Reading a minibinder interface on a DeoR-like sensor domain

The surface this binder covers runs from a helix across several strands to the target's C-terminal tail, a stretch of hydrophobic side chains mixed with charged and polar ones. The target is a DeoR-like transcriptional repressor C-terminal sensor domain-containing protein from Verrucomicrobiaceae, possibly just one domain of it. All structures and binding changes here are computed predictions, with nothing measured at the bench.

The target sequence: MKEGETLLLDASTTALEFASQLPDGVPLRVVTYSIAVVERLATREAIELIELGGSYERRGRRFSGLLTEAALRMLRIDRFFFSGGGYDPKLGIGEPNPDQARFKRAMLEHANWSCALIDSTKLGAPTDHFFARPDELHAMITDKGGRTYAKKHLITPPYELHFGK

The starting minibinder, 66 residues long: MRRARRRRRRREYFKRGGRDFLAVSFEFEFPSGSRFRITFEFDLDDPSRISRLSRIRFEPLPRRRR

Predicted complex (target, then binder):
Amino acid sequence: MKEGETLLLDASTTALEFASQLPDGVPLRVVTYSIAVVERLATREAIELIELGGSYERRGRRFSGLLTEAALRMLRIDRFFFSGGGYDPKLGIGEPNPDQARFKRAMLEHANWSCALIDSTKLGAPTDHFFARPDELHAMITDKGGRTYAKKHLITPPYELHFGK
Amino acid sequence: MRRARRRRRRREYFKRGGRDFLAVSFEFEFPSGSRFRITFEFDLDDPSRISRLSRIRFEPLPRRRR
């Protein structure tokens, strides 16, 4: 039996939309700590769904903590898709919640490949707790509005950068 | 009048360098309305049996009409 590609998705609404569009008919393994992603994918039979477990946070509808991090370390992660609260050209991507930043840092360090899904409202937006330097990203996709920001601030990014139309 | 967004998923088989591949595409949209066609390319002959996703492509799409 062939194993599927292992995708890790964060608990952002952007990652939820990405998850809901994932293809059928190919073996995929989806790892998440978001209850919404689990619910969205629960009936997708071609997807092996792994929920990381741990302490449940009602406000964010997600799991986190030491047990969640331990579970993450037991898995090979091929592709990590995530969003953030803001982007800075020097510091990279950050989160206002420090615990989420720390956990996303662990995910980024563990994954073999990463792609940030960052809309243009986040580019240059003030944020704290940076967890992903620009040279630690493999790709970033953003909307059309991100082109203006990039002309000024993202001259030669160390990642693939794609803009919407 | 508001319309439900249409989702498109396409499957294409192709050969490259004597190997069989499957391209599966889906659409992703930012809240701003910017859209991408994202294509996963699977190497059907990959001997690893751990991961077969050899390539991910991002193609911008025109925004939907309003």

Each edit is made on the best design so far, called the working design, and compared with it.

Does L53P gain or lose affinity for the target? It is predicted to lose a great deal. The binder's Leu53 sits in a loop, resting against the target's Glu5 and Arg79 and hydrogen bonding to both through its backbone. Proline loses these bonds and touches only Glu5, probably because it lacks an amide hydrogen and restricts the loop's shape.

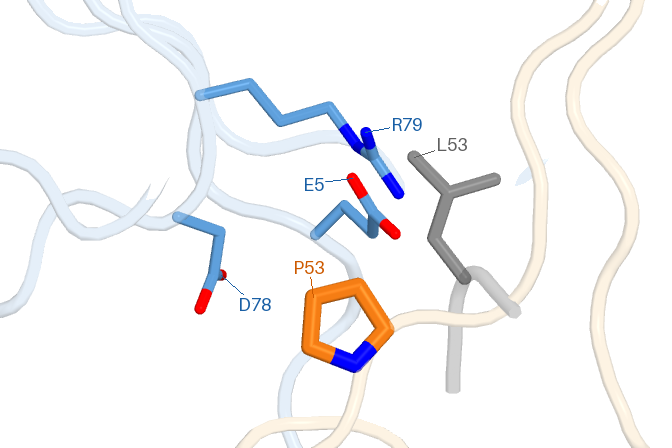
L53P near the target's Glu5, Asp78 and Arg79, with the old binder laid onto the new pose, the old side chain gray, the new one orange and target residues blue. Each close-up shows one of several predicted models, with close polar atoms joined by dashes; the description keeps to bonds found in a majority of the models.

Would F26L bind more weakly than the working design, or more strongly? Much more weakly, the prediction says. On the binder's second strand, Phe26 covers the target's Phe18, Gln21, Leu22 and Pro23. Leucine reaches only the first two, and the binder's Phe40 also loses its hold on the target's Leu7, Leu22 and Pro23. A broad aromatic ring seems to suit this patch.

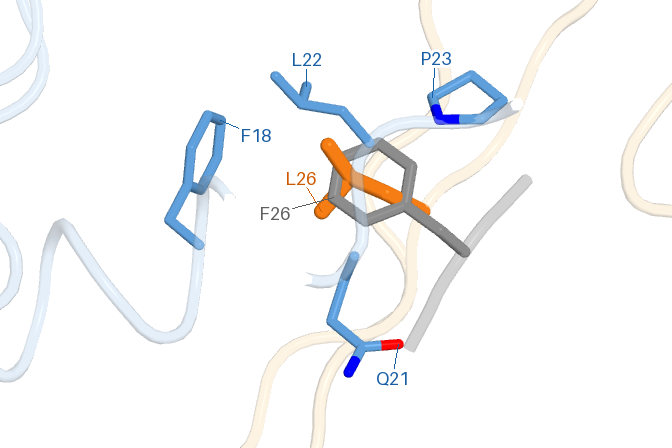
F26L beside the target's Phe18, Gln21, Leu22 and Pro23.

What happens to binding if L22I is introduced? Predicted binding stays about where it is, so leucine remains. The binder's Leu22, on the second strand, only grazes the target's Val26, and isoleucine makes no lasting contact. There appears to be little at stake in exchanging these similar hydrophobic side chains.

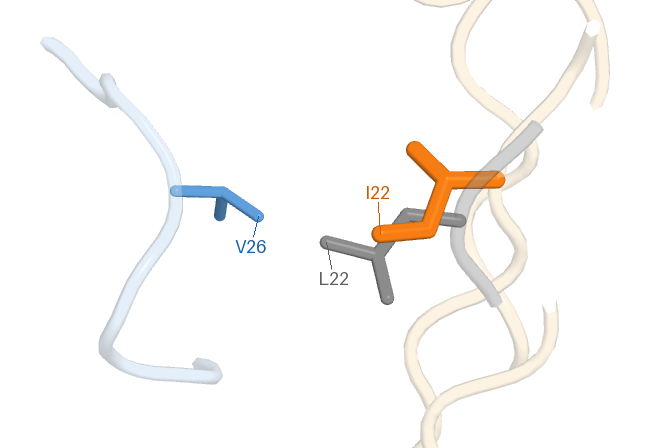
L22I near the target's Val26.

True or false: F58N boosts affinity? False, predicted affinity falls sharply. Phe58, on the binder's fourth strand, lies against the target's Cys115, Ile141 and His162. With asparagine the binder cannot be placed reliably, so its new contacts are unknown. A small polar amide is plausibly a poor match for this largely nonpolar spot.

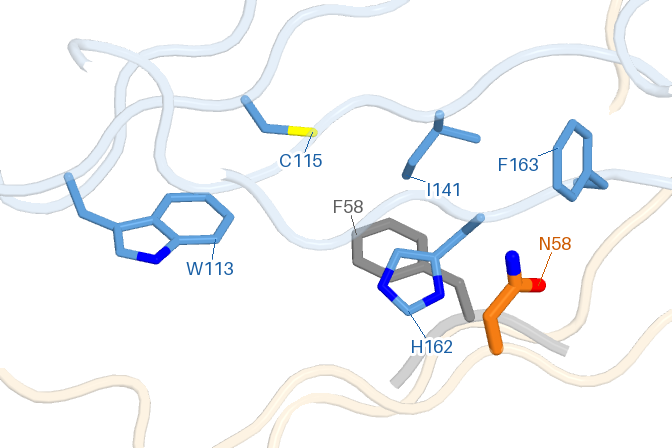
F58N with target residues including Cys115, Ile141 and His162.

Briefly, what does I50K do to binding? It has little predicted effect and is not kept. The binder's loop residue Ile50 leans on the target's Arg76, whereas lysine meets the target's Lys2. Tolerance of both a new charge and a new partner suggests an undemanding position.

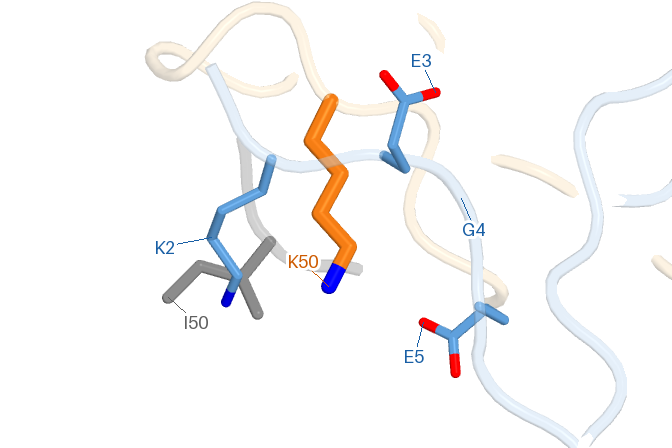
I50K near the target's Lys2, Glu3, Gly4 and Glu5, with the old binder laid onto the new pose.

Does L53F lose affinity? No, modelled affinity is roughly preserved, and the working design stays as it is. Phenylalanine retains leucine's packing and backbone bonds with the target's Glu5 and Arg79, and also reaches the target's Leu7 and Leu28. The loop has room for a ring, but touching more residues brings no clear benefit.

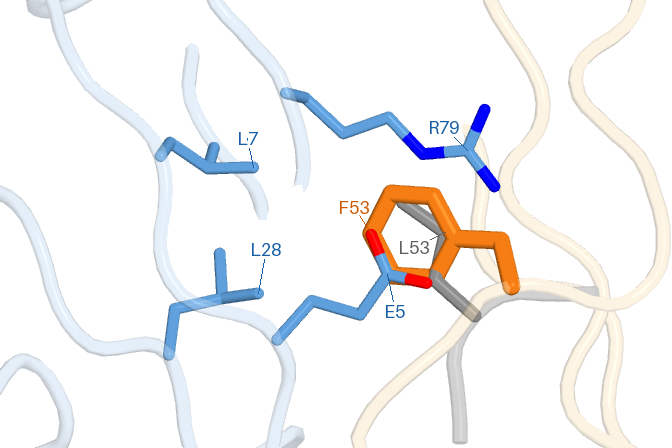
L53F among the target's Glu5, Leu7, Leu28 and Arg79.

Is affinity gained or lost with F58M? Neither, by the prediction, and the binder keeps Phe58. Methionine meets the same target residues, Cys115, Ile141 and His162. Set beside the asparagine result, this suggests that the site needs hydrophobic bulk, which need not be aromatic.

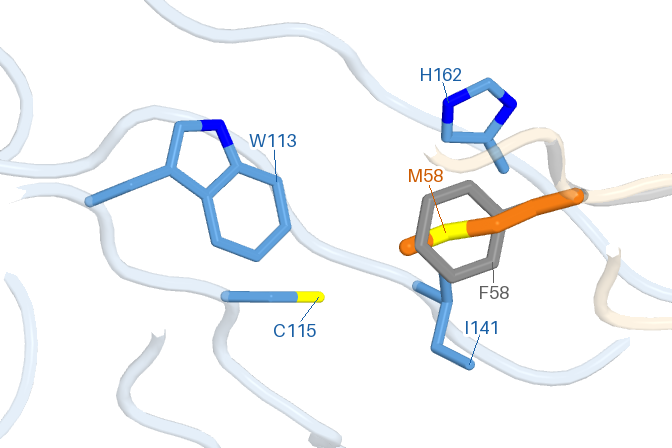
F58M beside the target's Trp113, Cys115, Ile141 and His162.

Would F14I make binding weaker or stronger? Stronger, in the prediction, and this becomes the working design. Neither residue at this position on the binder's first strand holds a contact with the target. Elsewhere, the binder's Arg9 and Arg63 gain hydrogen bonds to the backbone of the target's Gln21 and Lys165, respectively, while its Phe36 leaves the target's Thr142. The effect may be indirect, through how the binder settles, but the contacts do not establish a cause.

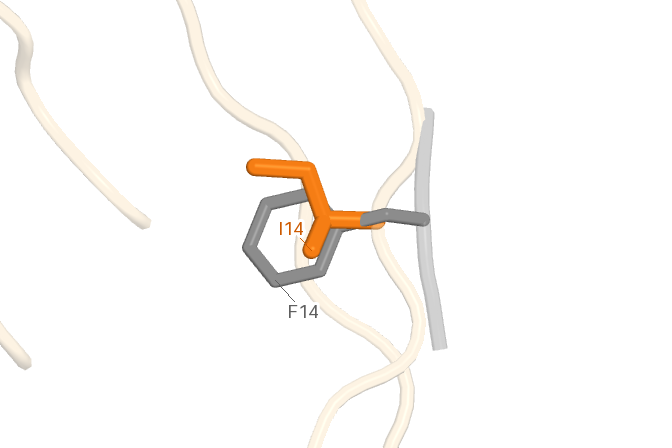
F14I, with no target residue close enough to be drawn.

With R52Y added, what happens to binding? It is expected to hold steady, and the edit is left behind. The binder's loop residue Arg52 lies close to another positive charge, the target's Arg76. Tyrosine removes that pairing and rests on the target's Lys2, so any repulsion probably costs little.

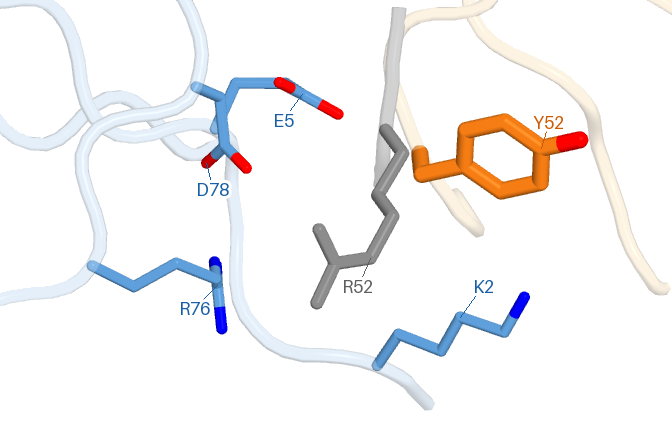
R52Y near the target's Lys2, Glu5, Arg76 and Asp78.

Is it true that S51R raises affinity? No, computed affinity stays about level, and serine is retained. The binder's Ser51, in the same loop, shares a backbone-to-backbone hydrogen bond with the target's Glu5. Arginine exchanges it for contact with the target's Pro27, apparently an even trade.

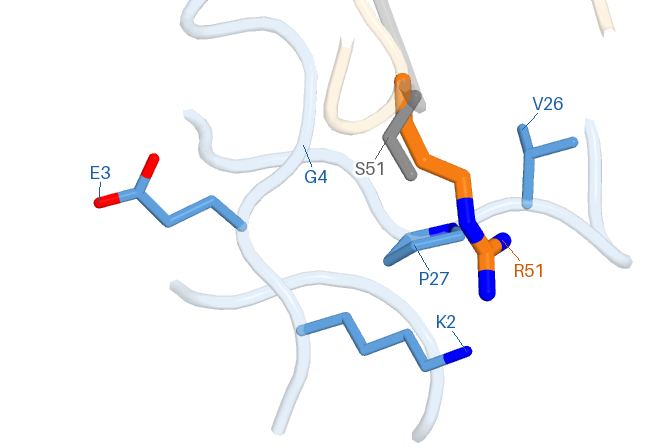
S51R with target residues including Lys2, Val26 and Pro27.

In short, how does R9T affect binding? Hardly at all in the prediction, so the binder keeps Arg9. This loop arginine bonds to the backbone of the target's Ser20, Gln21 and Leu22 and forms a salt bridge with its Asp24, while threonine merely brushes its Pro23. The binder's Arg7 takes over the salt bridge, which may explain why so much can be given up.

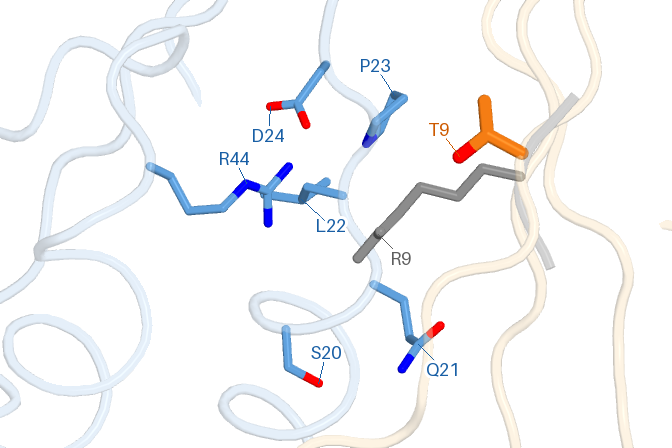
R9T near the target's Ser20 through Asp24 and Arg44.

Does F26L lose affinity now that the binder carries Ile14? Yes, the predicted loss is again large. This time leucine touches all the ring's target partners, Phe18, Gln21, Leu22 and Pro23, while the binder's Arg9 loses bonds to the target's Ser20, Gln21 and Asp24. Reach alone cannot explain both results, and the ring's shape and closeness of fit may matter more.

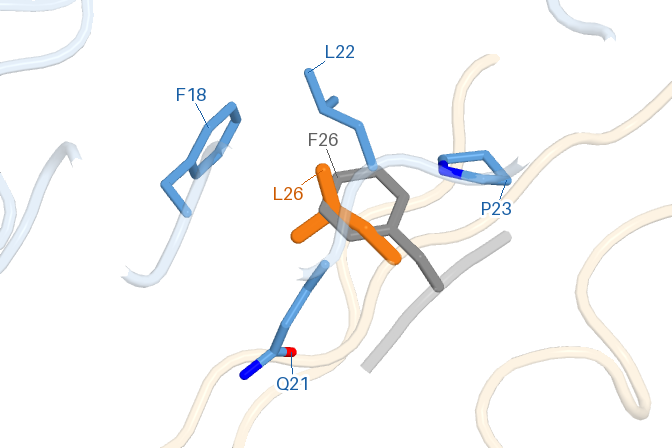
F26L against the target's Phe18, Gln21, Leu22 and Pro23.

Does S34E gain affinity or lose it? It loses predicted affinity. Ser34, on the binder's third strand, nestles against the target's Asp143 and Gly164 and bonds to the backbone of its Lys144 and Lys165. Glutamate touches Asp143 and Lys144 but makes neither bond. Placing a longer, negative side chain beside an aspartate probably adds to the cost.

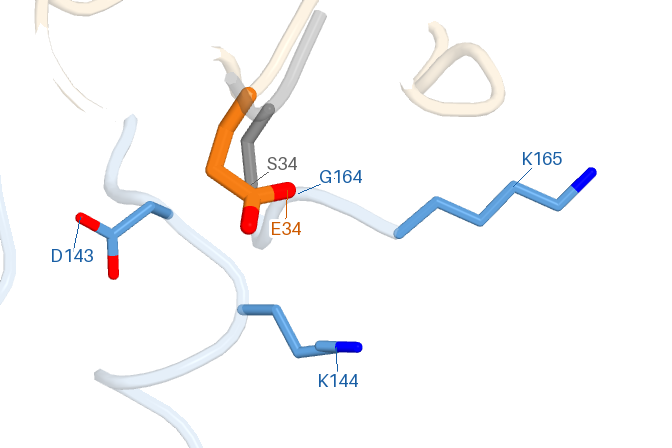
S34E beside the target's Asp143, Lys144, Gly164 and Lys165.

Would F30Y bind more weakly or more strongly? More weakly, as modelled. The binder's Phe30, on the second strand, fits against the target's Leu117 through Asp119 and Ile141 through Asp143. Tyrosine keeps all of this and adds hydrogen bonds to the backbone of the target's Ile118 and Ile141, so the local contacts do not explain the decline. Perhaps stripping water from the hydroxyl costs more than those bonds repay.

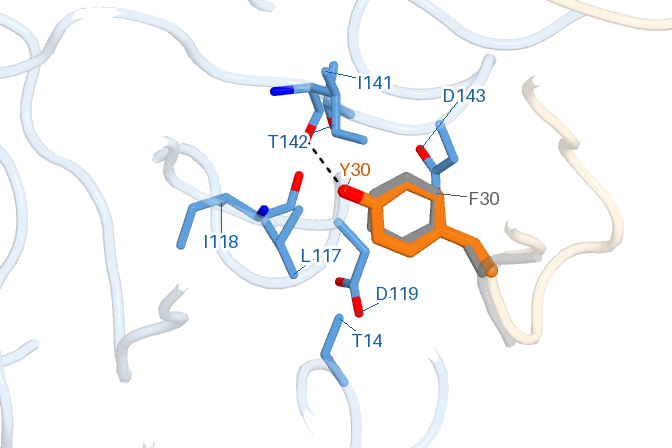
F30Y among target residues including Leu117, Ile118, Ile141 and Asp143.

What happens to binding when L53I goes in? Predicted binding increases, and the edit joins F14I in the working design. Isoleucine has the same packing partners and backbone bonds as leucine, with the target's Glu5 and Arg79, which leaves the gain unexplained. One possibility is that branching close to the backbone steadies the loop in its bound shape.

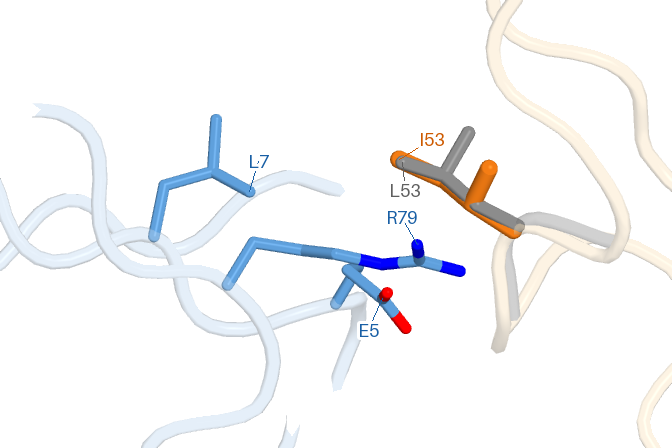
L53I beside the target's Glu5, Leu7 and Arg79.

True or false: F42A improves affinity? False, it is predicted to go down. Phe42, on the binder's third strand, covers the target's Val26, which alanine no longer holds. The binder's Ile53 also stops packing against the target's Arg79, hinting that the ring supports the interface beyond its own contact.

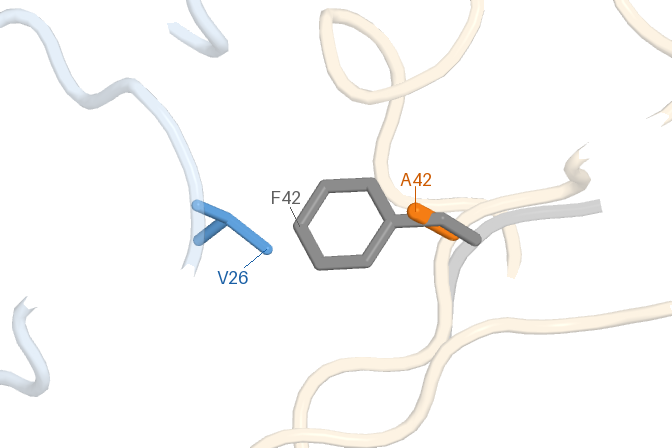
F42A near the target's Val26.

Briefly, what does L22T mean for binding? It impairs predicted binding. The binder's Leu22 only skims the target's Val26, and threonine has no persistent contact, while the binder's Arg9 loses its bond to the target's Gln21. Isoleucine gives up the same light touch without penalty, so the likelier cause is a loss of hydrophobic packing within the binder.

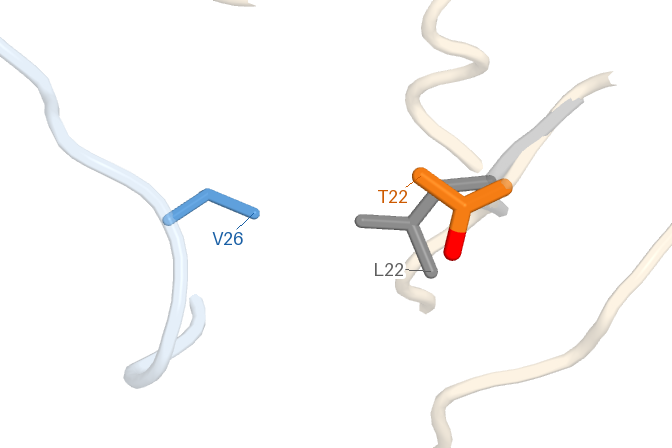
L22T near the target's Val26.

The best design overall is F14I/L53I, which is predicted to bind far better than the start and has a confidently modelled interface.

Its sequence: MRRARRRRRRREYIKRGGRDFLAVSFEFEFPSGSRFRITFEFDLDDPSRISRISRIRFEPLPRRRR

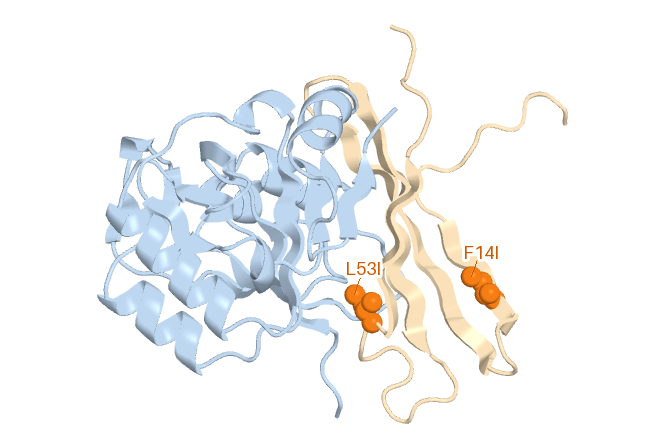
The whole final complex, with the target pale blue, the binder pale orange and the F14I/L53I side chains as orange spheres.

What the predictions favor for this target is a set of strands presenting large hydrophobic side chains. The binder does better with phenylalanine than leucine at 26, over the target's Phe18 and Pro23, and better with phenylalanine than tyrosine at 30, against the target's Leu117 and Ile141. Binder position 42 prefers phenylalanine to alanine, while 58 accepts phenylalanine or methionine. Around these, the predictions favor the binder's small Ser34 and its Ile53, whose backbone bonds to the target's Glu5 and Arg79. They also favor isoleucine at binder position 14 and a hydrophobic residue at 22, despite little or no direct contact.

Binder positions 9, 50, 51 and 52 tolerate the replacements tried. The changes to avoid, on these predictions, are proline at 53, glutamate at 34, smaller side chains at 26 and 42, and added polarity at 22, 30 and 58.